Side-chain changes in a nanobody directed at a hemerythrin-like protein

The surface covered by the nanobody was a helical face of a hemerythrin-like domain-containing protein from Bacillota. It presented a mixture of acidic, basic, aromatic and small aliphatic side chains.

Target sequence: MRAEFDESLVTGNEMIDSQHKELIDKINKLLDSCETSKDKVVSVKTLDYLADYTEFHFGEEEKLQEEITYPGVEKHKEEHEKLRQVVRDLYNMLEEEEGPSAAFVEAVNKNVVEWLYNHIKTFDRSVAEYKFMHENGERL

Starting nanobody (VHH, 116 residues): QLQLVESGGGLVQAGGSMRLSCAASGTFTPGLMGWHRQAPGKQRELVAKIGALRTDYDDSVKGRFTISRDNTKNTVYLQMNSLKVEDTAVYYCAAAELGRDEFAYWGQGTQVTVSS

In silico complex, binder last:
Amino acid sequence: MRAEFDESLVTGNEMIDSQHKELIDKINKLLDSCETSKDKVVSVKTLDYLADYTEFHFGEEEKLQEEITYPGVEKHKEEHEKLRQVVRDLYNMLEEEEGPSAAFVEAVNKNVVEWLYNHIKTFDRSVAEYKFMHENGERL
Amino acid sequence: QLQLVESGGGLVQAGGSMRLSCAASGTFTPGLMGWHRQAPGKQRELVAKIGALRTDYDDSVKGRFTISRDNTKNTVYLQMNSLKVEDTAVYYCAAAELGRDEFAYWGQGTQVTVSS
């Protein structure tokens, strides 16, 4: 199974939408690596790429929210911390199971892919809508 | 372009401590950062690296060295405790492009000398 960036995920903010596409690419690369290799080192390295990009993306979102004084910033930061914990749990699974298992792949699909879809559709879209109204109000 | 500037090196007695700093400037994109060292006549070797959620250490420094990162200052640190004469080297800060594990950006280096 692979994640897709489709119309239902578009927020309307070009930076955020581009970064969501890259996050989806990183997730799919992780899933691809689990099909081609059972080597723990390969999976840890590929998960590192996802984790590093995720942290970059969270920083950009939080910076945007602060710039526009988004009232939901603390709730959004809490959601980001939930994903950080999911990624930490994935590292532990790789270590304990000495590589990617079927359970690891299931956890990626359930706890990363589903989280991302829900997060984009509920939280990131709301931030993008708030930014649009804030900027148009400033032009008046 | 990313620029890296190390500071904090110098002379220290064996058993002592020292903290290195590496300030990043320019168009900085968060990614893998780390410290390498090169003793005279030896090849440059990885000492420690730090990603978003993980750190890795060379076995020779585990328990003695700690890498940390302050993204608000674009700075990475190396706290070196229980220093040994064998730790004497030029220490280089390095960074990889986001999503890569190959260090592409390097500082000029700072000398650490541990005397017995």

Residues were numbered sequentially along each chain, without an antibody numbering scheme. Every structure and outcome here reflects how a computational model saw the interface, and none was measured in a laboratory.

In the starting design, CDR2 residues A52, L53 and R54 lay against target V44, D48, A51, D52, E55, V87 and Y91. CDR3 residues L98 and D101 reached target K45, D52, Y53 and F56, and T29 in CDR1 also touched F56. Each new design was made from the best one so far, the incumbent, and compared with it.

T29V was expected to leave binding about as it was. The CDR1 threonine had rested against target F56, whereas valine, which has a similar shape but a methyl in place of the hydroxyl, only grazed the ring. Loosening this contact had no evident cost, which suggested that it contributed little. The starting design remained the incumbent.

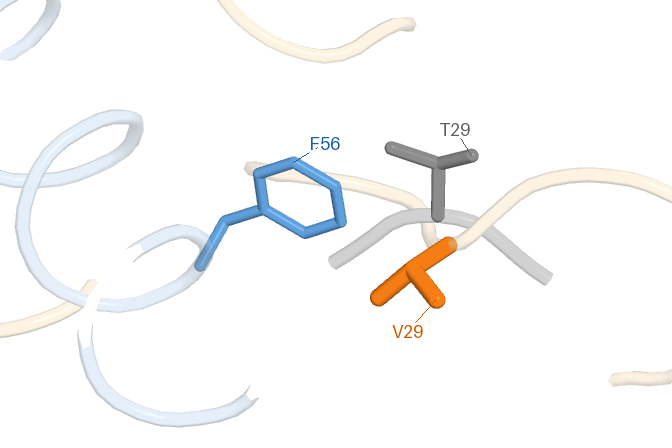
T29V beside target F56, with the old side chain in gray, the new one in orange and the target in blue. Only one of the repeated predictions is pictured each time, with dashes for its possible hydrogen bonds; the description keeps to bonds found in a majority of the models.

The predicted affinity of L53F/E102D was an improvement over the incumbent. In CDR2, leucine had contacted target A51, V87 and Y91, and phenylalanine kept these partners while extending to E55, R84 and R88. The broader ring plausibly filled the space between the helices better, lying against the hydrocarbon portions of the charged side chains. Position 102 in CDR3 had no lasting target contact as either glutamate or aspartate, although its neighbor D101 gained a hydrogen bond to target Y49. The contacts pointed toward L53F, but this design did not separate the changes. Both were carried forward.

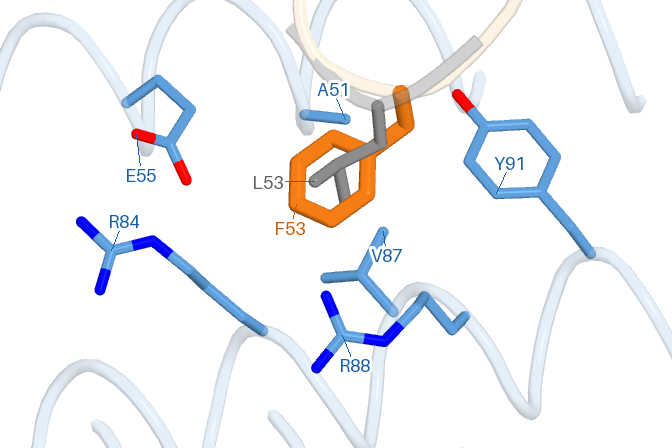
L53F among target A51, E55, R84, V87, R88 and Y91.

For the R54G variant, predicted binding was far worse. The CDR2 arginine had lain along target V44 and Y91 and formed a salt bridge with D48. With glycine there, the nanobody could not be placed on the target with confidence. Removing both the charge and the long stem, and perhaps making the loop more flexible, was a likely cause. R54 was retained.

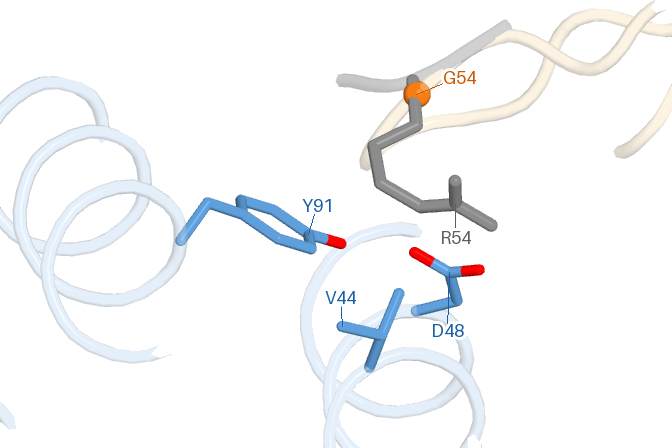
R54G laid onto the earlier design's pose, with target V44, D48 and Y91.

Judged against the incumbent, A52R/R54W greatly diminished computed binding. Binder A52 had sat close against target D52 and E55, with its backbone hydrogen-bonded to D52, while R54 had paired with target D48 and touched V44 and Y91. The variant yielded no reliable pose from which to read new contacts. Arginine may have been too large for position 52 despite the nearby acids, and tryptophan could not reproduce the salt bridge at position 54. Either CDR2 change could have been responsible, and neither was kept.

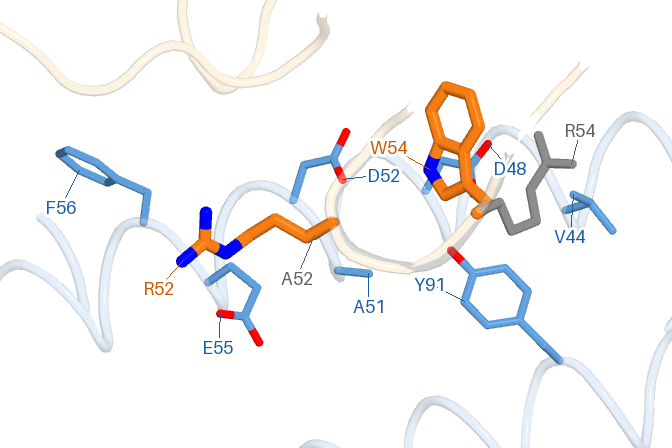
A52R/R54W laid onto the earlier design's pose, with target V44, D48, A51, D52, E55, F56 and Y91.

F53L/A96L was expected to weaken binding. Returning position 53 to leucine shrank its footprint to target V87 and Y91. In CDR3, A96 had made no consistent contact, and the new leucine reached target Y49. Elsewhere, binder K49 gained a salt bridge with target D48, and binder R54 lost its contact with V44. Binder D101 lost its salt bridge with target K45 and exchanged its hydrogen bond to Y49 for a backbone one. The result was consistent with a preference for phenylalanine at position 53, although A96L might also have disturbed CDR3. The incumbent was unchanged.

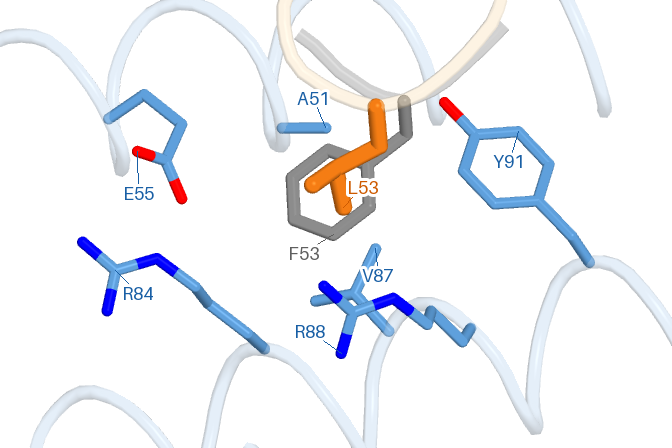
F53L among target A51, E55, R84, V87, R88 and Y91.

The computed affinity of F53W showed a decline from the incumbent. Phenylalanine had fitted between target A51 and E55 on one side and R84, V87, R88 and Y91 on the other, but the placement of the tryptophan variant was uncertain. The larger indole may have exceeded the room available, so an aromatic ring alone did not appear sufficient. F53 stayed.

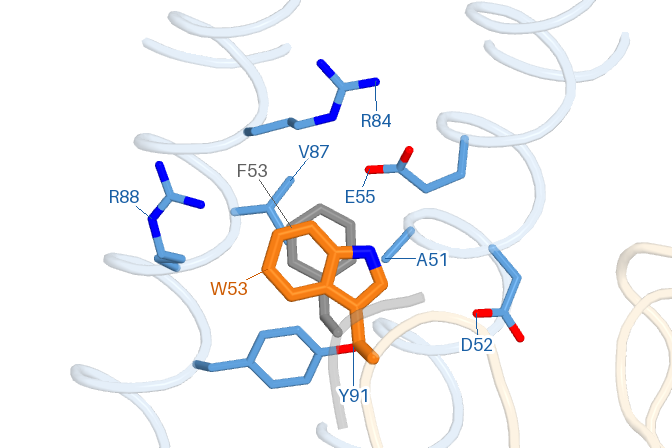
F53W with target A51, D52, E55, R84, V87, R88 and Y91.

For the G51K variant, the interface was predicted to bind better. This CDR2 glycine had only brushed target D52. Lysine lay against both D48 and D52 and formed a salt bridge with D48. These aspartates sit about one helical turn apart on the same face of the target, and a long, positively charged side chain probably complemented them in a way that glycine could not. G51K joined L53F/E102D in the incumbent.

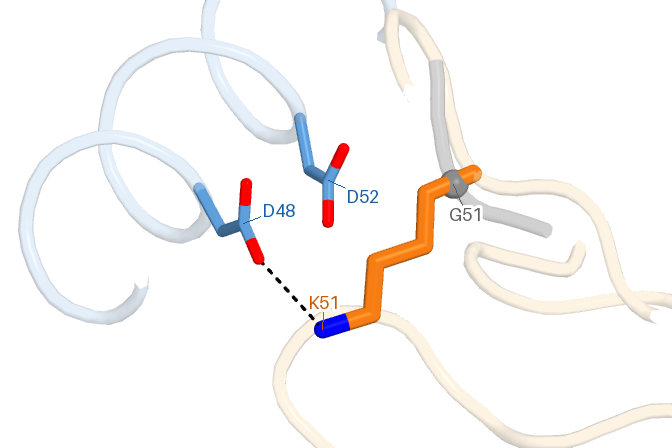
G51K beside target D48 and D52.

Relative to that incumbent, R54H/G99F reduced predicted binding. Histidine at position 54 still touched target Y91, but it no longer reached V44 and made a hydrogen bond to D48 in place of the salt bridge. In CDR3, G99 had scarcely met target Y49, whereas phenylalanine contacted K26, Y49, D52 and Y53. Binder T29 also gained a hydrogen bond to target K63, binder K51 moved its salt bridge from D48 to D52, and binder A52 lost its backbone hydrogen bond to D52. The added packing may have failed to offset a weaker CDR2 grip, or may itself have displaced that loop. Both changes were dropped.

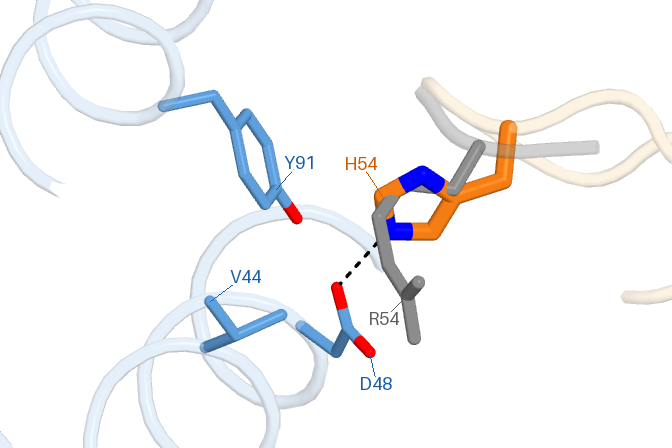
R54H with target V44, D48 and Y91.

K51R was expected to improve binding. Lysine had touched target D48 and D52 but formed a salt bridge only with D48. Arginine preserved the packing and formed salt bridges with both. Because the net charge was the same, the gain probably came from geometry: the broad guanidinium group can donate hydrogen bonds in several directions and span neighboring carboxylates. R51 was carried forward in the new incumbent.

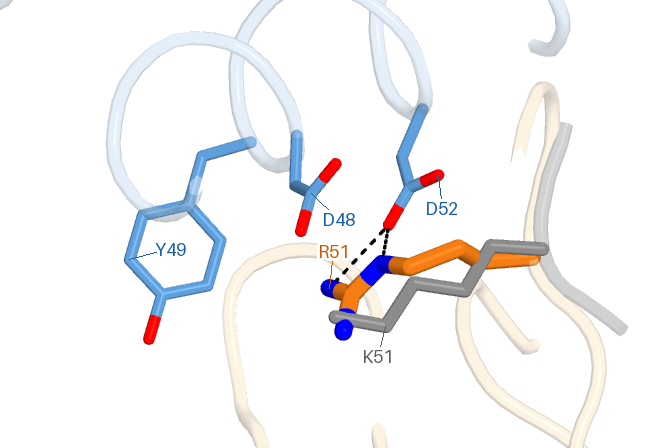
K51R with target D48, Y49 and D52.

Predicted affinity for D101L fell below that of the incumbent. The CDR3 aspartate had formed a salt bridge with target K45 and had both touched and hydrogen-bonded to Y49. Leucine kept only the nonpolar contact with Y49. This suggested that the value of the position lay in its polar interactions, and D101 was retained.

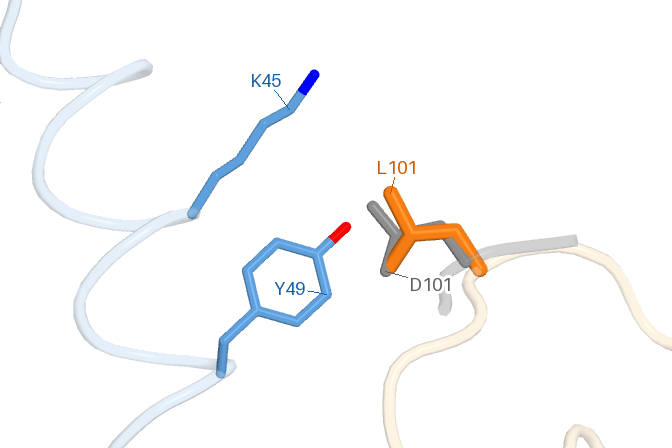
D101L beside target K45 and Y49.

For the A52G variant, modelled binding was far worse. Alanine had nestled against target A51, D52 and E55, with a backbone hydrogen bond to D52, whereas glycine held no stable contact at all. Deleting a single methyl group thus also cost a bond that glycine was chemically able to make. Alanine probably both filled a small space and restrained the CDR2 backbone in a suitable conformation. The change was not kept.

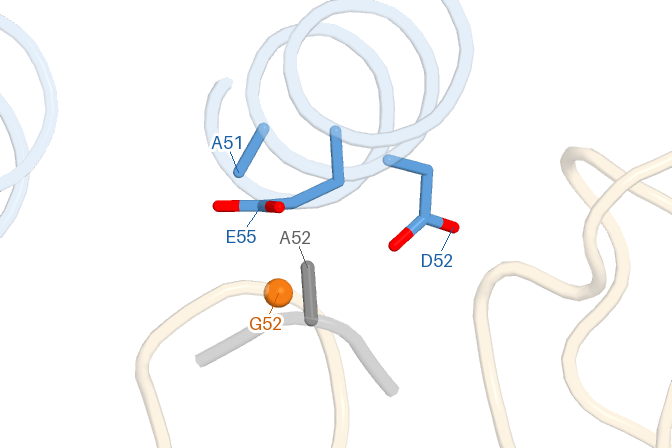
A52G with target A51, D52 and E55.

Compared with the incumbent, L98K conferred weaker predicted binding. The CDR3 leucine had contacted target D52, Y53 and F56, and lysine retained only F56. Binder A52 also lost its packing against D52, and binder D101 lost its salt bridge with K45 and its hydrogen bond to Y49. A branched hydrophobic side chain appeared to suit this largely aromatic patch better than a charged one, and may have helped position the rest of CDR3. L98 remained.

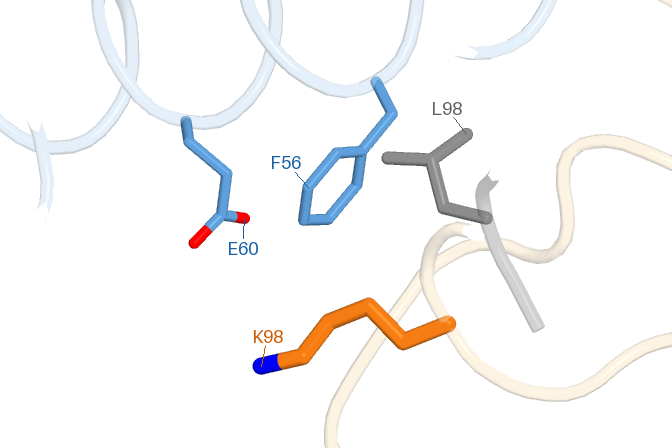
L98K with target F56 and E60, the old binder laid onto the new pose.

R51I was expected to weaken binding greatly. Isoleucine still touched target D48 and D52 but could form a salt bridge with neither. The adjacent binder A52 lost its backbone hydrogen bond to D52 and its packing against D52 and E55, while binder G99 gained a backbone hydrogen bond to D52. Covering the carboxylates with an uncharged group was probably unfavorable, and the branched side chain may also have distorted the loop. The incumbent kept its arginine.

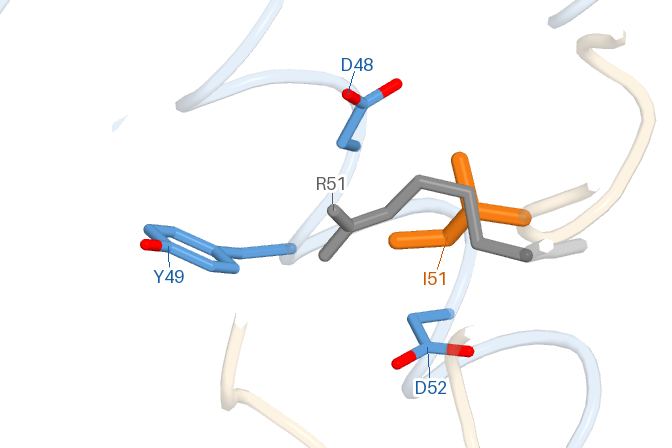
R51I with target D48, Y49 and D52.

The modelled affinity of R51F showed a large decline from the incumbent. Phenylalanine likewise lay against target D48 and D52 without the arginine's salt bridges, this time with no accompanying shift in contacts elsewhere. Together with the glycine, lysine and isoleucine designs, this supported the inference that position 51 needed positive charge and that bulk was no substitute. R51F was discarded.

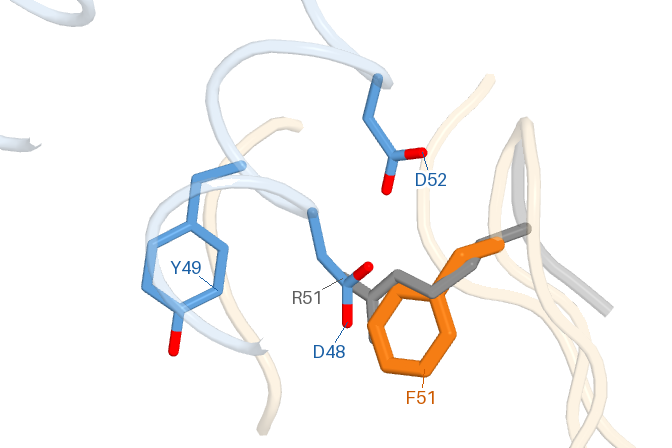
R51F with target D48, Y49 and D52.

For the G31E variant, the interface was predicted to bind worse. The CDR1 glycine had made only glancing contact with target D52, and glutamate pressed against it. The added contact brought like charges together, so repulsion was a reasonable explanation, although the loss of glycine's backbone freedom could also have contributed. G31 was retained.

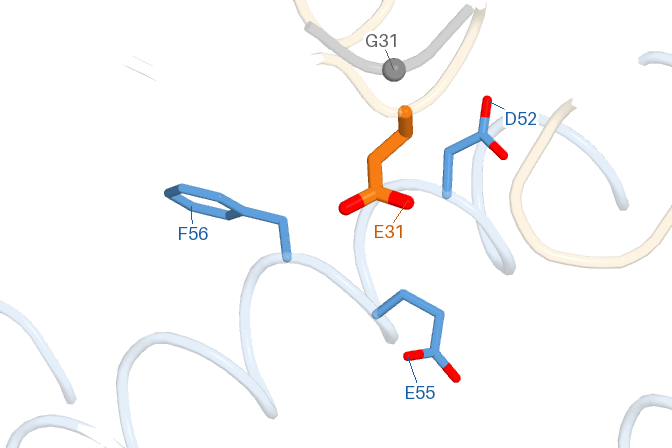
G31E with target D52, E55 and F56.

The best design overall was the incumbent established by K51R, which differed from the starting nanobody by G51R/L53F/E102D. It was predicted to bind far better than the start, and its interface was modelled with confidence.

Final sequence: QLQLVESGGGLVQAGGSMRLSCAASGTFTPGLMGWHRQAPGKQRELVAKIRAFRTDYDDSVKGRFTISRDNTKNTVYLQMNSLKVEDTAVYYCAAAELGRDDFAYWGQGTQVTVSS

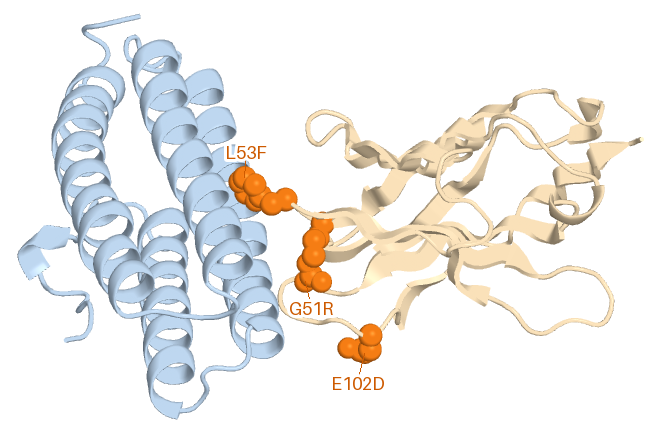
The final complex, with the target in pale blue, the binder in pale orange and the G51R/L53F/E102D side chains as orange spheres.

Taken together, the predictions favored an interface carried by binder positions 51 to 54 in CDR2. Position 51 called for a positive charge facing target D48 and D52, with arginine preferred to lysine. Position 52 was best served by alanine, which fitted closely while its backbone bonded to target D52. At position 53, phenylalanine fared better against the patch around target A51, V87 and Y91 than tryptophan did, and apparently better than leucine. Position 54 favored arginine, which paired with target D48 while lying along V44 and Y91. In CDR3, the predictions favored a hydrophobic leucine at position 98 against target Y53 and F56, and an aspartate at position 101 facing K45 and Y49. Position 29 tolerated either threonine or valine.

The changes to avoid, by the same predictions, were hydrophobic replacements for the charged residues at binder positions 51 and 101, glycine at 52 or 54, lysine at 98, and glutamate at 31 beside target D52. Added contact was not enough in itself, and the favored side chains matched this surface in both charge and size.